The starting design is a 70-residue minibinder that lays its second helix and two strands against a largely helical face of the target, a lysozyme inhibitor LprI N-terminal domain-containing protein from Paraburkholderia. All structures here are modeled, so every effect on binding is a prediction rather than a measurement.

Target: MLADSVKLYAYIRKISSGDKRIALDANYKLWGEKIKSDCNLIGFAFNEWKNEYSPDTDFQIAACRQKVAAQEFEFYKSLTCPDDMETSAAPKCAAIQKVLGAGR

Starting binder: EINIIAKSPEEAAEKIIEYFKNRPAFSYEEVNVTIEGKSLFGRFAKDNSKEFYEVLEVPVEMLKDVLAEN

A model of the two together, with the target as the first chain:
């Protein structure tokens, strides 16, 4: 999810400019702060809020980063492909497929 | 968080790769890259696959775009 969220961010950034790009970049930094904050707490909770660092803590924190990056990705998706139907499939949004499905 | 000064996007990528070479698995770092007075913020995570290198390609292209604009 980190890779996919960065790809979509890069696409949106490329088509943005001026004050709108500045706002986008500020939002991207905030997602980075959220990753650090949420995943620090995940590490603490995994260790039962004790002063310990269990063997799998690094794995739990890395999994947390992927979960927050998935939220970031969904947010970027909403910027490029607004959901205008509760049950609609997203095959109508070519921008996401172009960015993520353009692999060789 | 680290700060990298480079002469080009390619040099920035080399410095980021070098930084992560000796880092433990699952290392995560926020990076400010400065080239010719222009800066770009990036987020990088070391993983157990080649995907780390693929993630790096996007920031390199973004840096090239930033430099080309002015």
């Amino acid at each position: 999810m980190l890779a996919d969220s960065v790809k979509l961010y890069a696409y949106i950034r490329k088509i943005s400019s001026g004050d709108k790009r500045i706002a986008l970049d500020a939002n991207y930094k905030l997602w980075g702060e959220k990753i650090k904050s949420d995943c620090n707490l995940i590490g603490f909770a995994f260790n039962e809020w004790k002063n310990e660092y269990s063997p799998d803590t690094d794995f739990q924190i890395a999994a947390c980063r992927q979960k927050v990056a998935a939220q970031e990705f969904e947010f970027y998706k909403s910027l490029t492909c607004p959901d205008d139907m509760e049950t609609s499939a997203a095959p109508k949004c070519a921008a996401i497929q172009k960015v993520l499905g353009a692999g060789r | 968080e680290i700060n990298i000064i480079a002469k080009s996007p390619e040099e920035a990528a080399e410095k980021i790769i070098e930084y992560f070479k000796n880092r433990p698995a699952f290392s995560y770092e926020e990076v400010n890259v400065t080239i010719e007075g222009k800066s770009l913020f990036g987020r990088f995570a070391k993983d157990n696959s080649k995907e780390f290198y693929e993630v790096l390609e996007v920031p390199v292209e973004m840096l090239k775009d930033v430099l080309a604009e002015n």

Along the binder's second helix, V55, V58 and M62 cover the target's stretch from A3 to A10, and just beyond it E69 pairs with target R21. On the binder's strands, F41 and R43 meet target Y28, E30 pairs with target K36, and the binder's own Y28 rests on target I35 and R65. From a loop, binder F26 reaches target D58, F59 and A62. Below, residues belong to the binder unless marked as the target's.

## Step 1: R43H and D65W

With R43H and D65W, predicted affinity is far lower. R43 lies against target Y28 and G32, hydrogen-bonds to that tyrosine's backbone and forms a salt bridge with target E72, while D65 only grazes target K14. The variant cannot be placed reliably, so either histidine's shorter reach or tryptophan's bulk could be responsible.

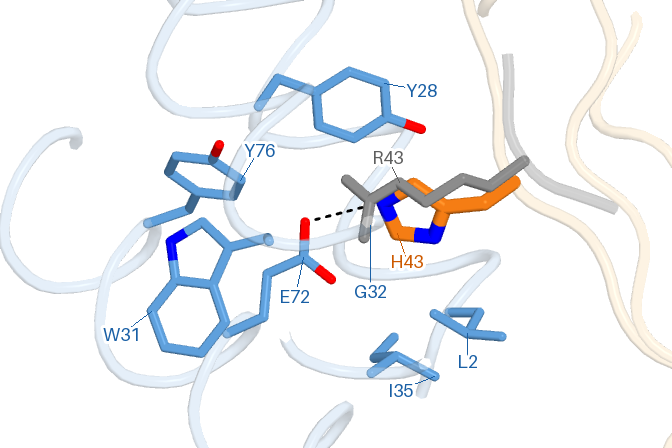
R43H near target Y28, G32 and E72, with the old side chain gray, the new one orange and target residues blue. The close-ups each come from a single predicted structure, whose polar contacts are dashed; the text follows the consensus of the predictions, so the two can differ.

## Step 2: A45S and D47E

A45S and D47E are predicted to strengthen binding, and both enter the running best. On the third strand, serine brushes target L2 just as alanine does. In the following loop, D47 has no consistent partner, whereas the longer glutamate just reaches target A62, R65 and Q66. R43 also picks up target W31. These small changes do not clearly explain the gain.

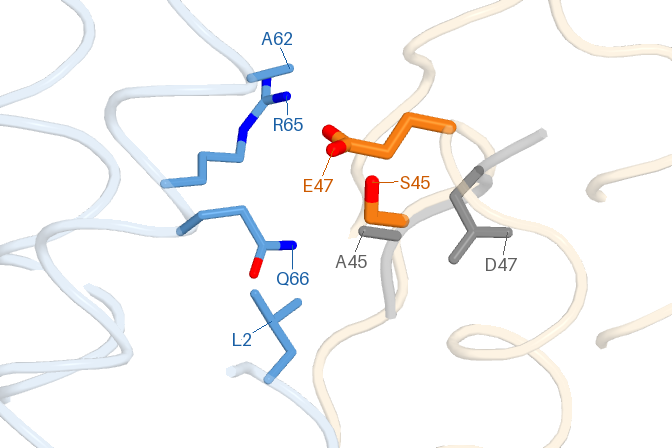
D47E and A45S beside target L2, A62, R65 and Q66.

## Step 3: R43M and E69L

R43M with E69L is expected to hurt badly. Neither hydrophobic replacement can keep the original salt bridge, from R43 to target E72 or from E69 to target R21. Losing both may be too costly, although there is no dependable model of the new complex to check.

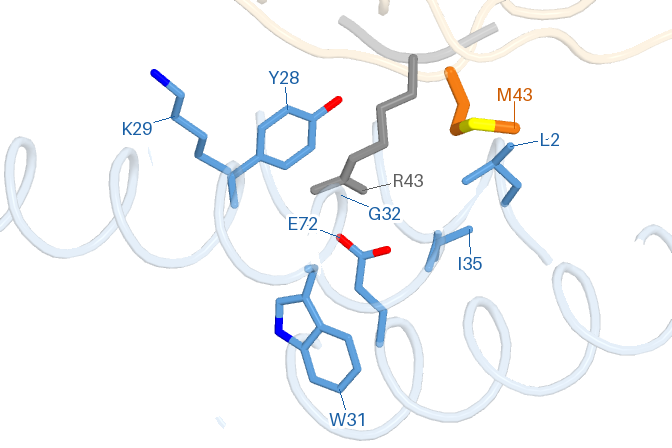
R43M among target Y28, W31, G32 and E72.

## Step 4: Y28P and E51D

Predicted affinity is much lower after Y28P and E51D, and the binder's placement becomes uncertain. Proline removes the ring lying on target I35 and R65 and probably disturbs the second strand. E51, on the second helix, hydrogen-bonds to target Q66 and the backbone of target M1, L2 and A3, a network that aspartate may be too short to span.

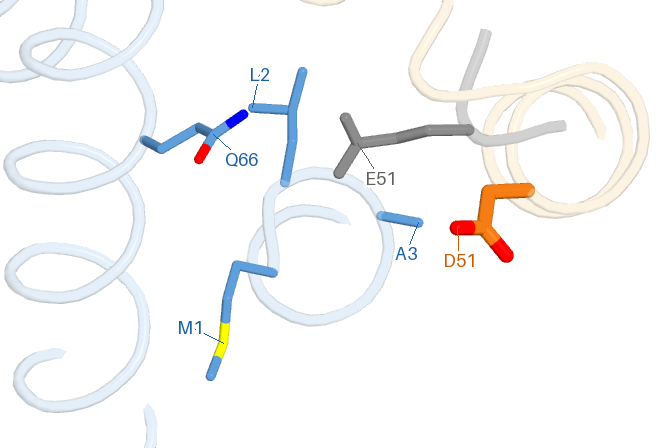
E51D beside target M1, L2, A3 and Q66.

## Step 5: N32Y and V55M

Together, N32Y and V55M are predicted to weaken binding greatly. N32, on the second strand, skims target K29, while V55 nestles against target L2, A3 and V6. Both replacements are larger, but without a credible bound arrangement the contacts cannot tell us what causes the loss.

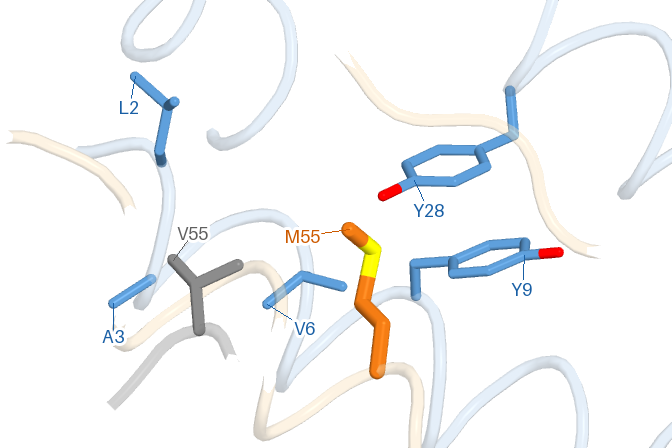
V55M laid onto the earlier design's pose, near target L2, A3 and V6.

## Step 6: S27A and V66I

S27A and V66I give higher predicted affinity and are carried forward. Loop position 27 makes no lasting contact either way, and isoleucine on the second helix only grazes target R13, as valine does. R43 shifts its hydrogen bond from the backbone of target Y28 to the side chain and leaves target W31. None of this obviously accounts for the improvement.

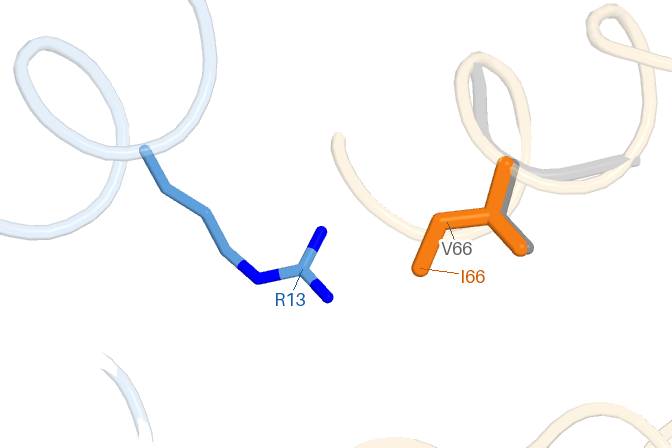
V66I next to target R13.

## Step 7: Y28Q and F41Q

Y28Q and F41Q are expected to hurt severely. Two aromatic rings disappear from the strands: Y28, which leans on target R65, and F41, which covers target Y28 and K29. Flexible, polar glutamines presumably replace those flat surfaces poorly, and no convincing complex emerges.

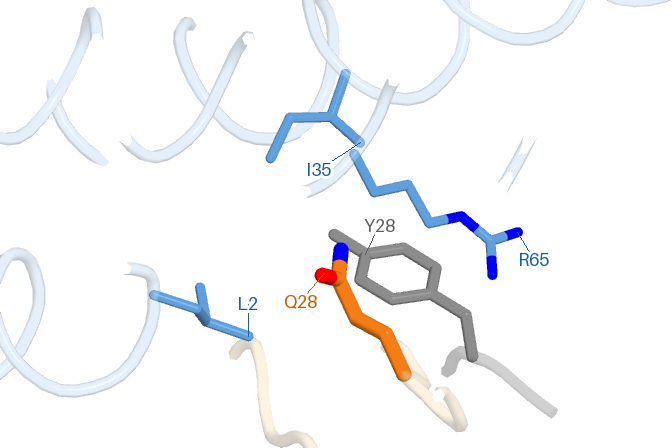
Binder Y28Q with target L2, I35 and R65.

## Step 8: E30D and E51R

With E30D and E51R, predicted affinity is far lower. Aspartate keeps the salt bridge to target K36, but arginine loses all of E51's contacts, including hydrogen bonds to target Q66 and the backbone of target M1 and L2. Position 51 is the likelier cause, since exposed backbone amides at the start of a helix suit a carboxylate much better than a positive charge.

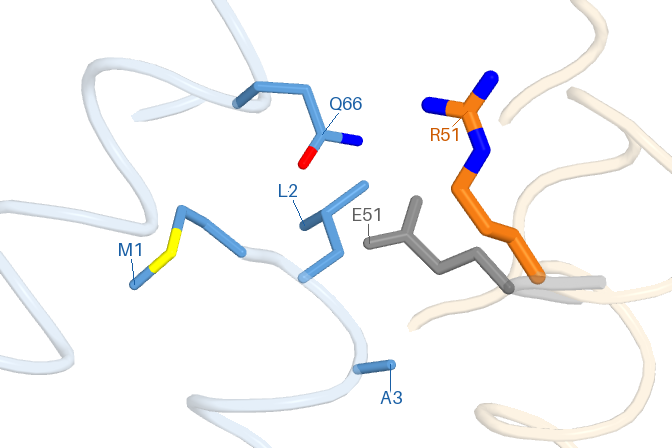
E51R near target M1, L2, A3 and Q66.

## Step 9: F41H and E69Q

F41H plus E69Q is predicted to weaken binding. Histidine still lies against target Y28 and K29, but neutral glutamine lets go of target R21, and E30 also loses target K36. The two missing salt bridges offer a plausible explanation, though the more polar ring may contribute.

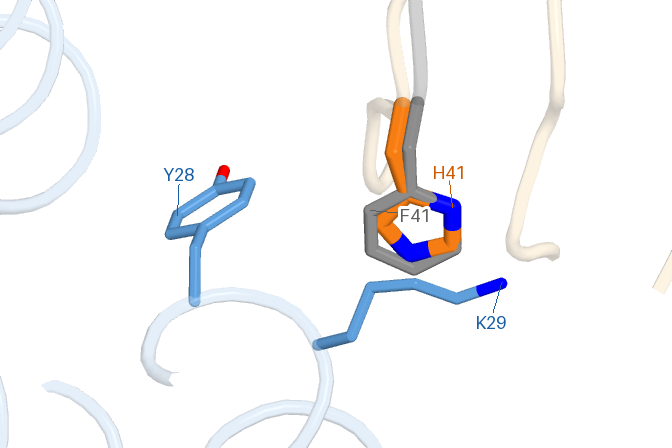
F41H beside target Y28 and K29.

## Step 10: Y28P and S45E

Y28P returns with S45E, and predicted affinity is much lower. E45 gains a salt bridge to target R65, but proline gives up the tyrosine's contact with that arginine. Nearby, F26 loses target F59 and E30 stops packing against target K36. Losses on both sides of the proline suggest a disturbed strand.

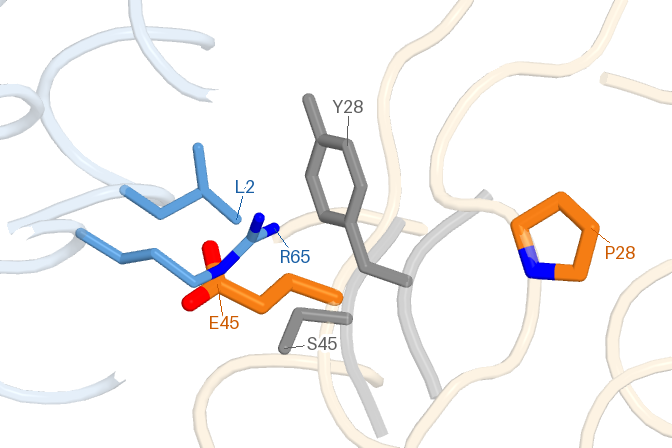
Binder Y28P and S45E near target L2 and R65, with the old binder laid onto the new pose.

## Step 11: F41S and D65Q

The pair F41S and D65Q is expected to hurt greatly, and leaves the binding geometry unresolved. D65 hardly engages target K14, so suspicion falls mainly on position 41, where a small, polar serine offers little surface to target Y28 and K29.

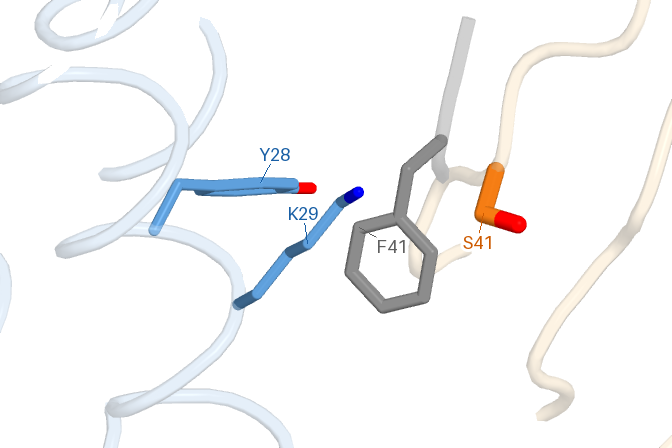
F41S with target Y28 and K29.

## Step 12: P59F and D65E

P59F and D65E are predicted to strengthen binding, and both join the running best. Glutamate's extra methylene appears to supply the reach that aspartate lacks, turning a glancing contact with target K14 into packing and a salt bridge. Position 59 has no regular target partner before or after, but removing proline may settle the second helix, so either mutation could matter. Elsewhere, E54 meets target A3, and target R65 gains a salt bridge from E47 and a hydrogen bond to the F26 backbone.

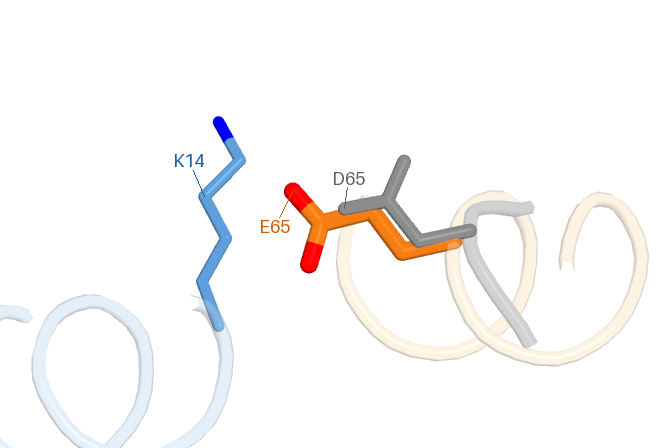
D65E next to target K14.

## Step 13: F26V and L40F

Predicted affinity is lower with F26V and L40F. Valine retains target D58 and F59 but loses target A62 and the backbone hydrogen bond to target R65, and E47 loses the same two partners. On the third strand, F40 gives up only a faint contact with target R13. The ring at 26 may therefore help seat both loops.

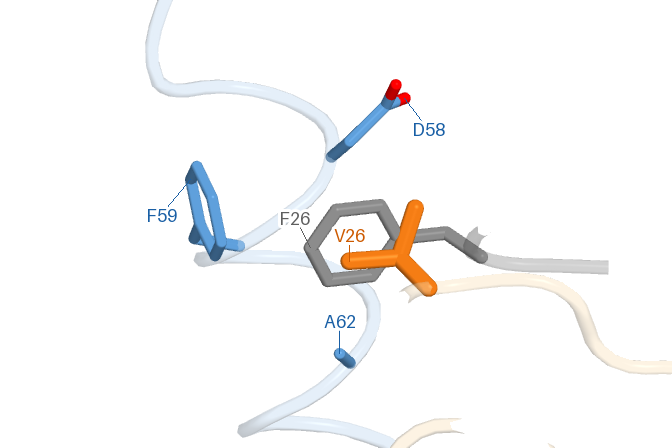
F26V beside target D58, F59 and A62.

## Step 14: E30A and R43L

E30A and R43L leave predicted affinity about the same and are not kept. Alanine loses the bridge to target K36 but also removes a negative charge close to target E33. Leucine still rests on target Y28, without arginine's hydrogen bonds or its bridge to target E72. Those polar contacts seem dispensable here, perhaps because relieved repulsion offsets their loss.

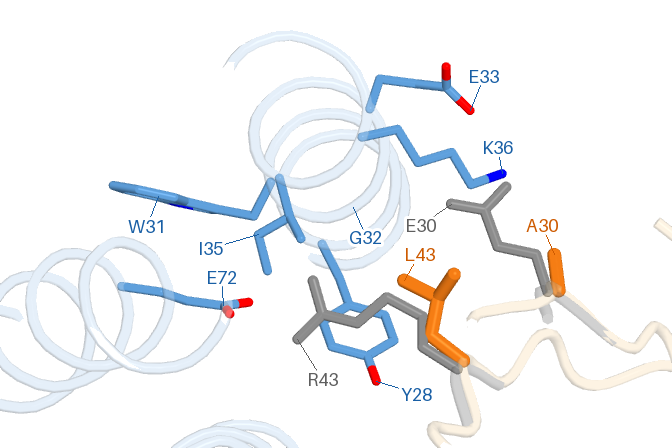
R43L and E30A among target Y28, E33, K36 and E72.

## Step 15: E47K and M62N

E47K with M62N is predicted to weaken binding sharply. Lysine stays against target A62 but cannot pair with the positively charged target R65. Where methionine fits against target Y9 and A10, the shorter, polar asparagine only skims them and target R13. Both the charge reversal and the lost hydrophobic packing could contribute.

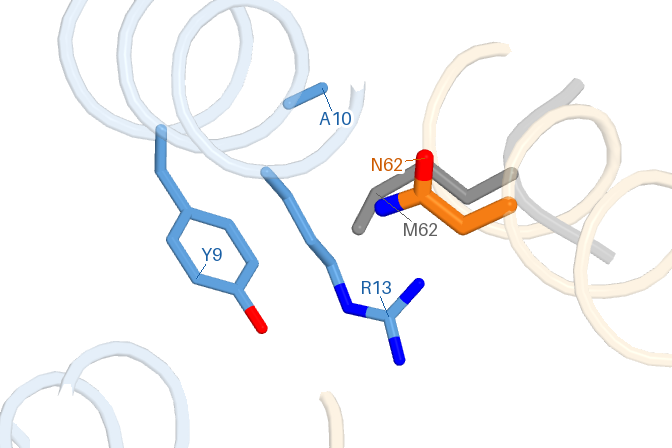
M62N near target Y9, A10 and R13.

## Step 16: E30D and M62F

After E30D and M62F, predicted affinity is far lower. Phenylalanine keeps target Y9 and A10 and adds target R13, but I66 loses that arginine and E51 stops packing against target A3. D30 retains its bridge to target K36 without the packing. A rigid ring may shift the helix, but E30D also appears in step 8 and cannot be cleared.

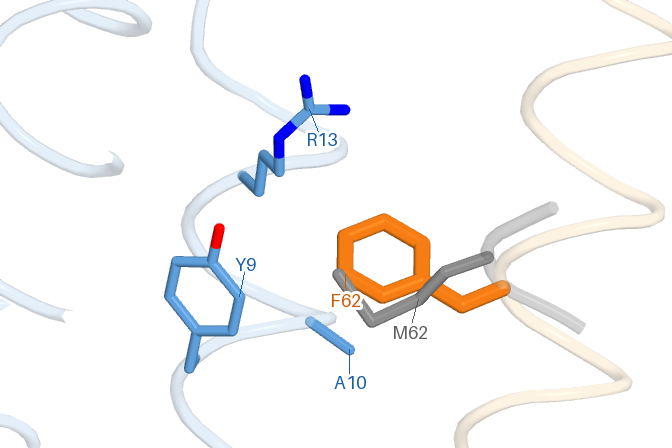
M62F near target Y9, A10 and R13.

## Step 17: E47L and E65L

E47L and E65L are expected to make little difference, so the running best stands. The salt bridges to target R65 and K14 both go, though L65 still lies along the lysine and L47 brushes target A62. R43 gains packing against target W31, G32 and I35, which may compensate. Reach at position 65 may count as much as charge.

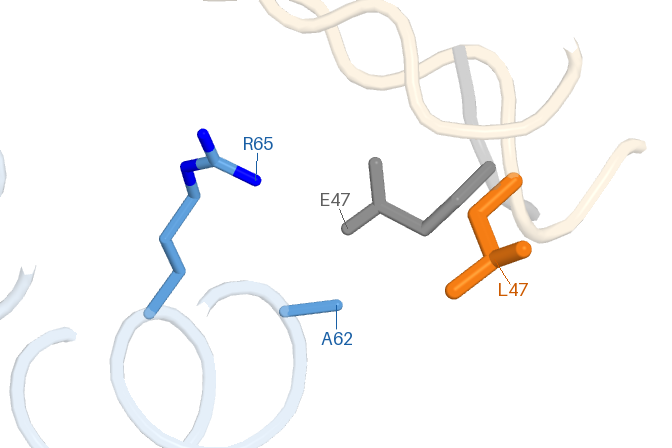
E47L beside target A62 and R65.

## Step 18: F41V and I66N

Predicted affinity is essentially unchanged by F41V and I66N, and neither is retained. Valine loses target K29 but stays against target Y28 and adds a backbone hydrogen bond to it. Asparagine loosens the contact with target R13, while R43 gains target W31 and I35. A smaller hydrophobic side chain apparently suffices at 41.

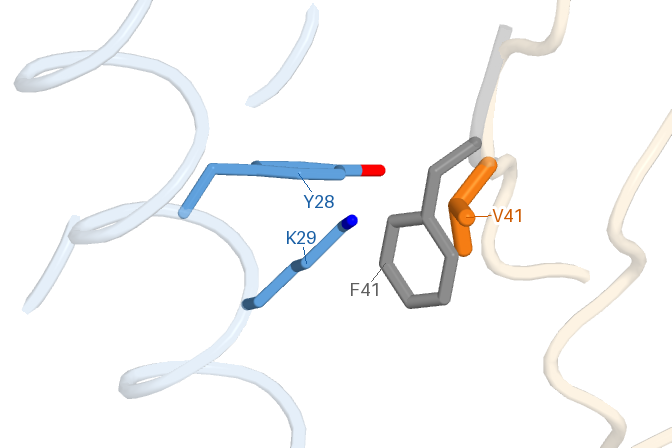
F41V with target Y28 and K29.

## Step 19: F26K and V55M

F26K and V55M are expected to hurt. Lysine keeps target D58 and F59 and the backbone bond to target R65, but loses target A62, and E47 again loses its salt bridge. Methionine preserves valine's contacts with target L2, A3 and V6. The resemblance to step 13 points toward position 26, without excluding V55M.

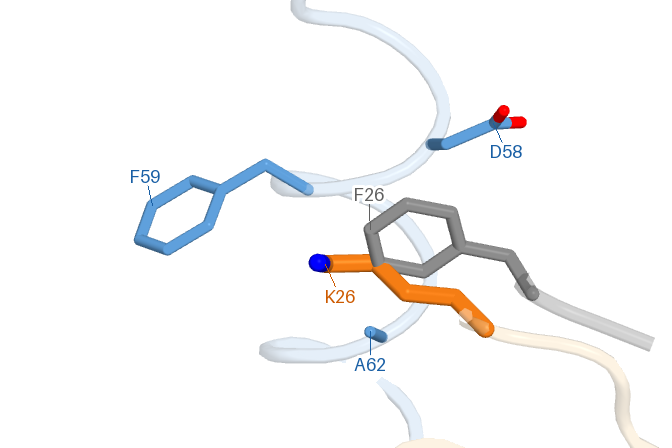
F26K beside target D58, F59 and A62.

## The final design and what the target favors

The best design overall comes from step 12 and carries S27A, A45S, D47E, P59F, D65E and V66I. Its predicted affinity is far higher than the starting design's, and its interface is modeled with confidence.

Final binder: EINIIAKSPEEAAEKIIEYFKNRPAFAYEEVNVTIEGKSLFGRFSKENSKEFYEVLEVFVEMLKEILAEN

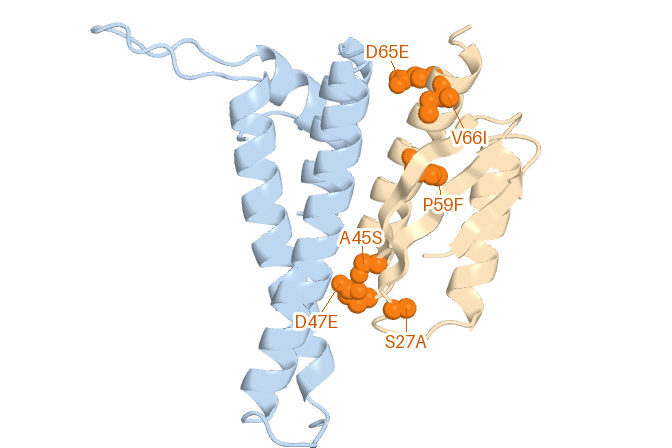
The final complex, with the target pale blue, the binder pale orange and side chains that differ from the start as orange spheres.

Because the mutations come in pairs, preferences at single positions remain inferences. Along the second helix, the predictions favor glutamate at 51 for the target's N-terminal backbone, valine at 55 and flexible methionine at 62, with the untested V58 completing the hydrophobic strip. They also favor a side chain at 65 that packs against target K14, either glutamate or leucine, and an acid at 69 facing target R21.

Across the strands and loops, they favor phenylalanine at 26, tyrosine at 28, and nonpolar surface against target Y28: phenylalanine or valine at 41, and arginine at 43 or, alongside E30A, leucine. The salt bridges from 30, 43, 47 and 65 appear negotiable where packing survives. The predictions argue against proline at 28, a shortened or positive side chain at 51, serine or glutamine at 41, and asparagine or phenylalanine at 62.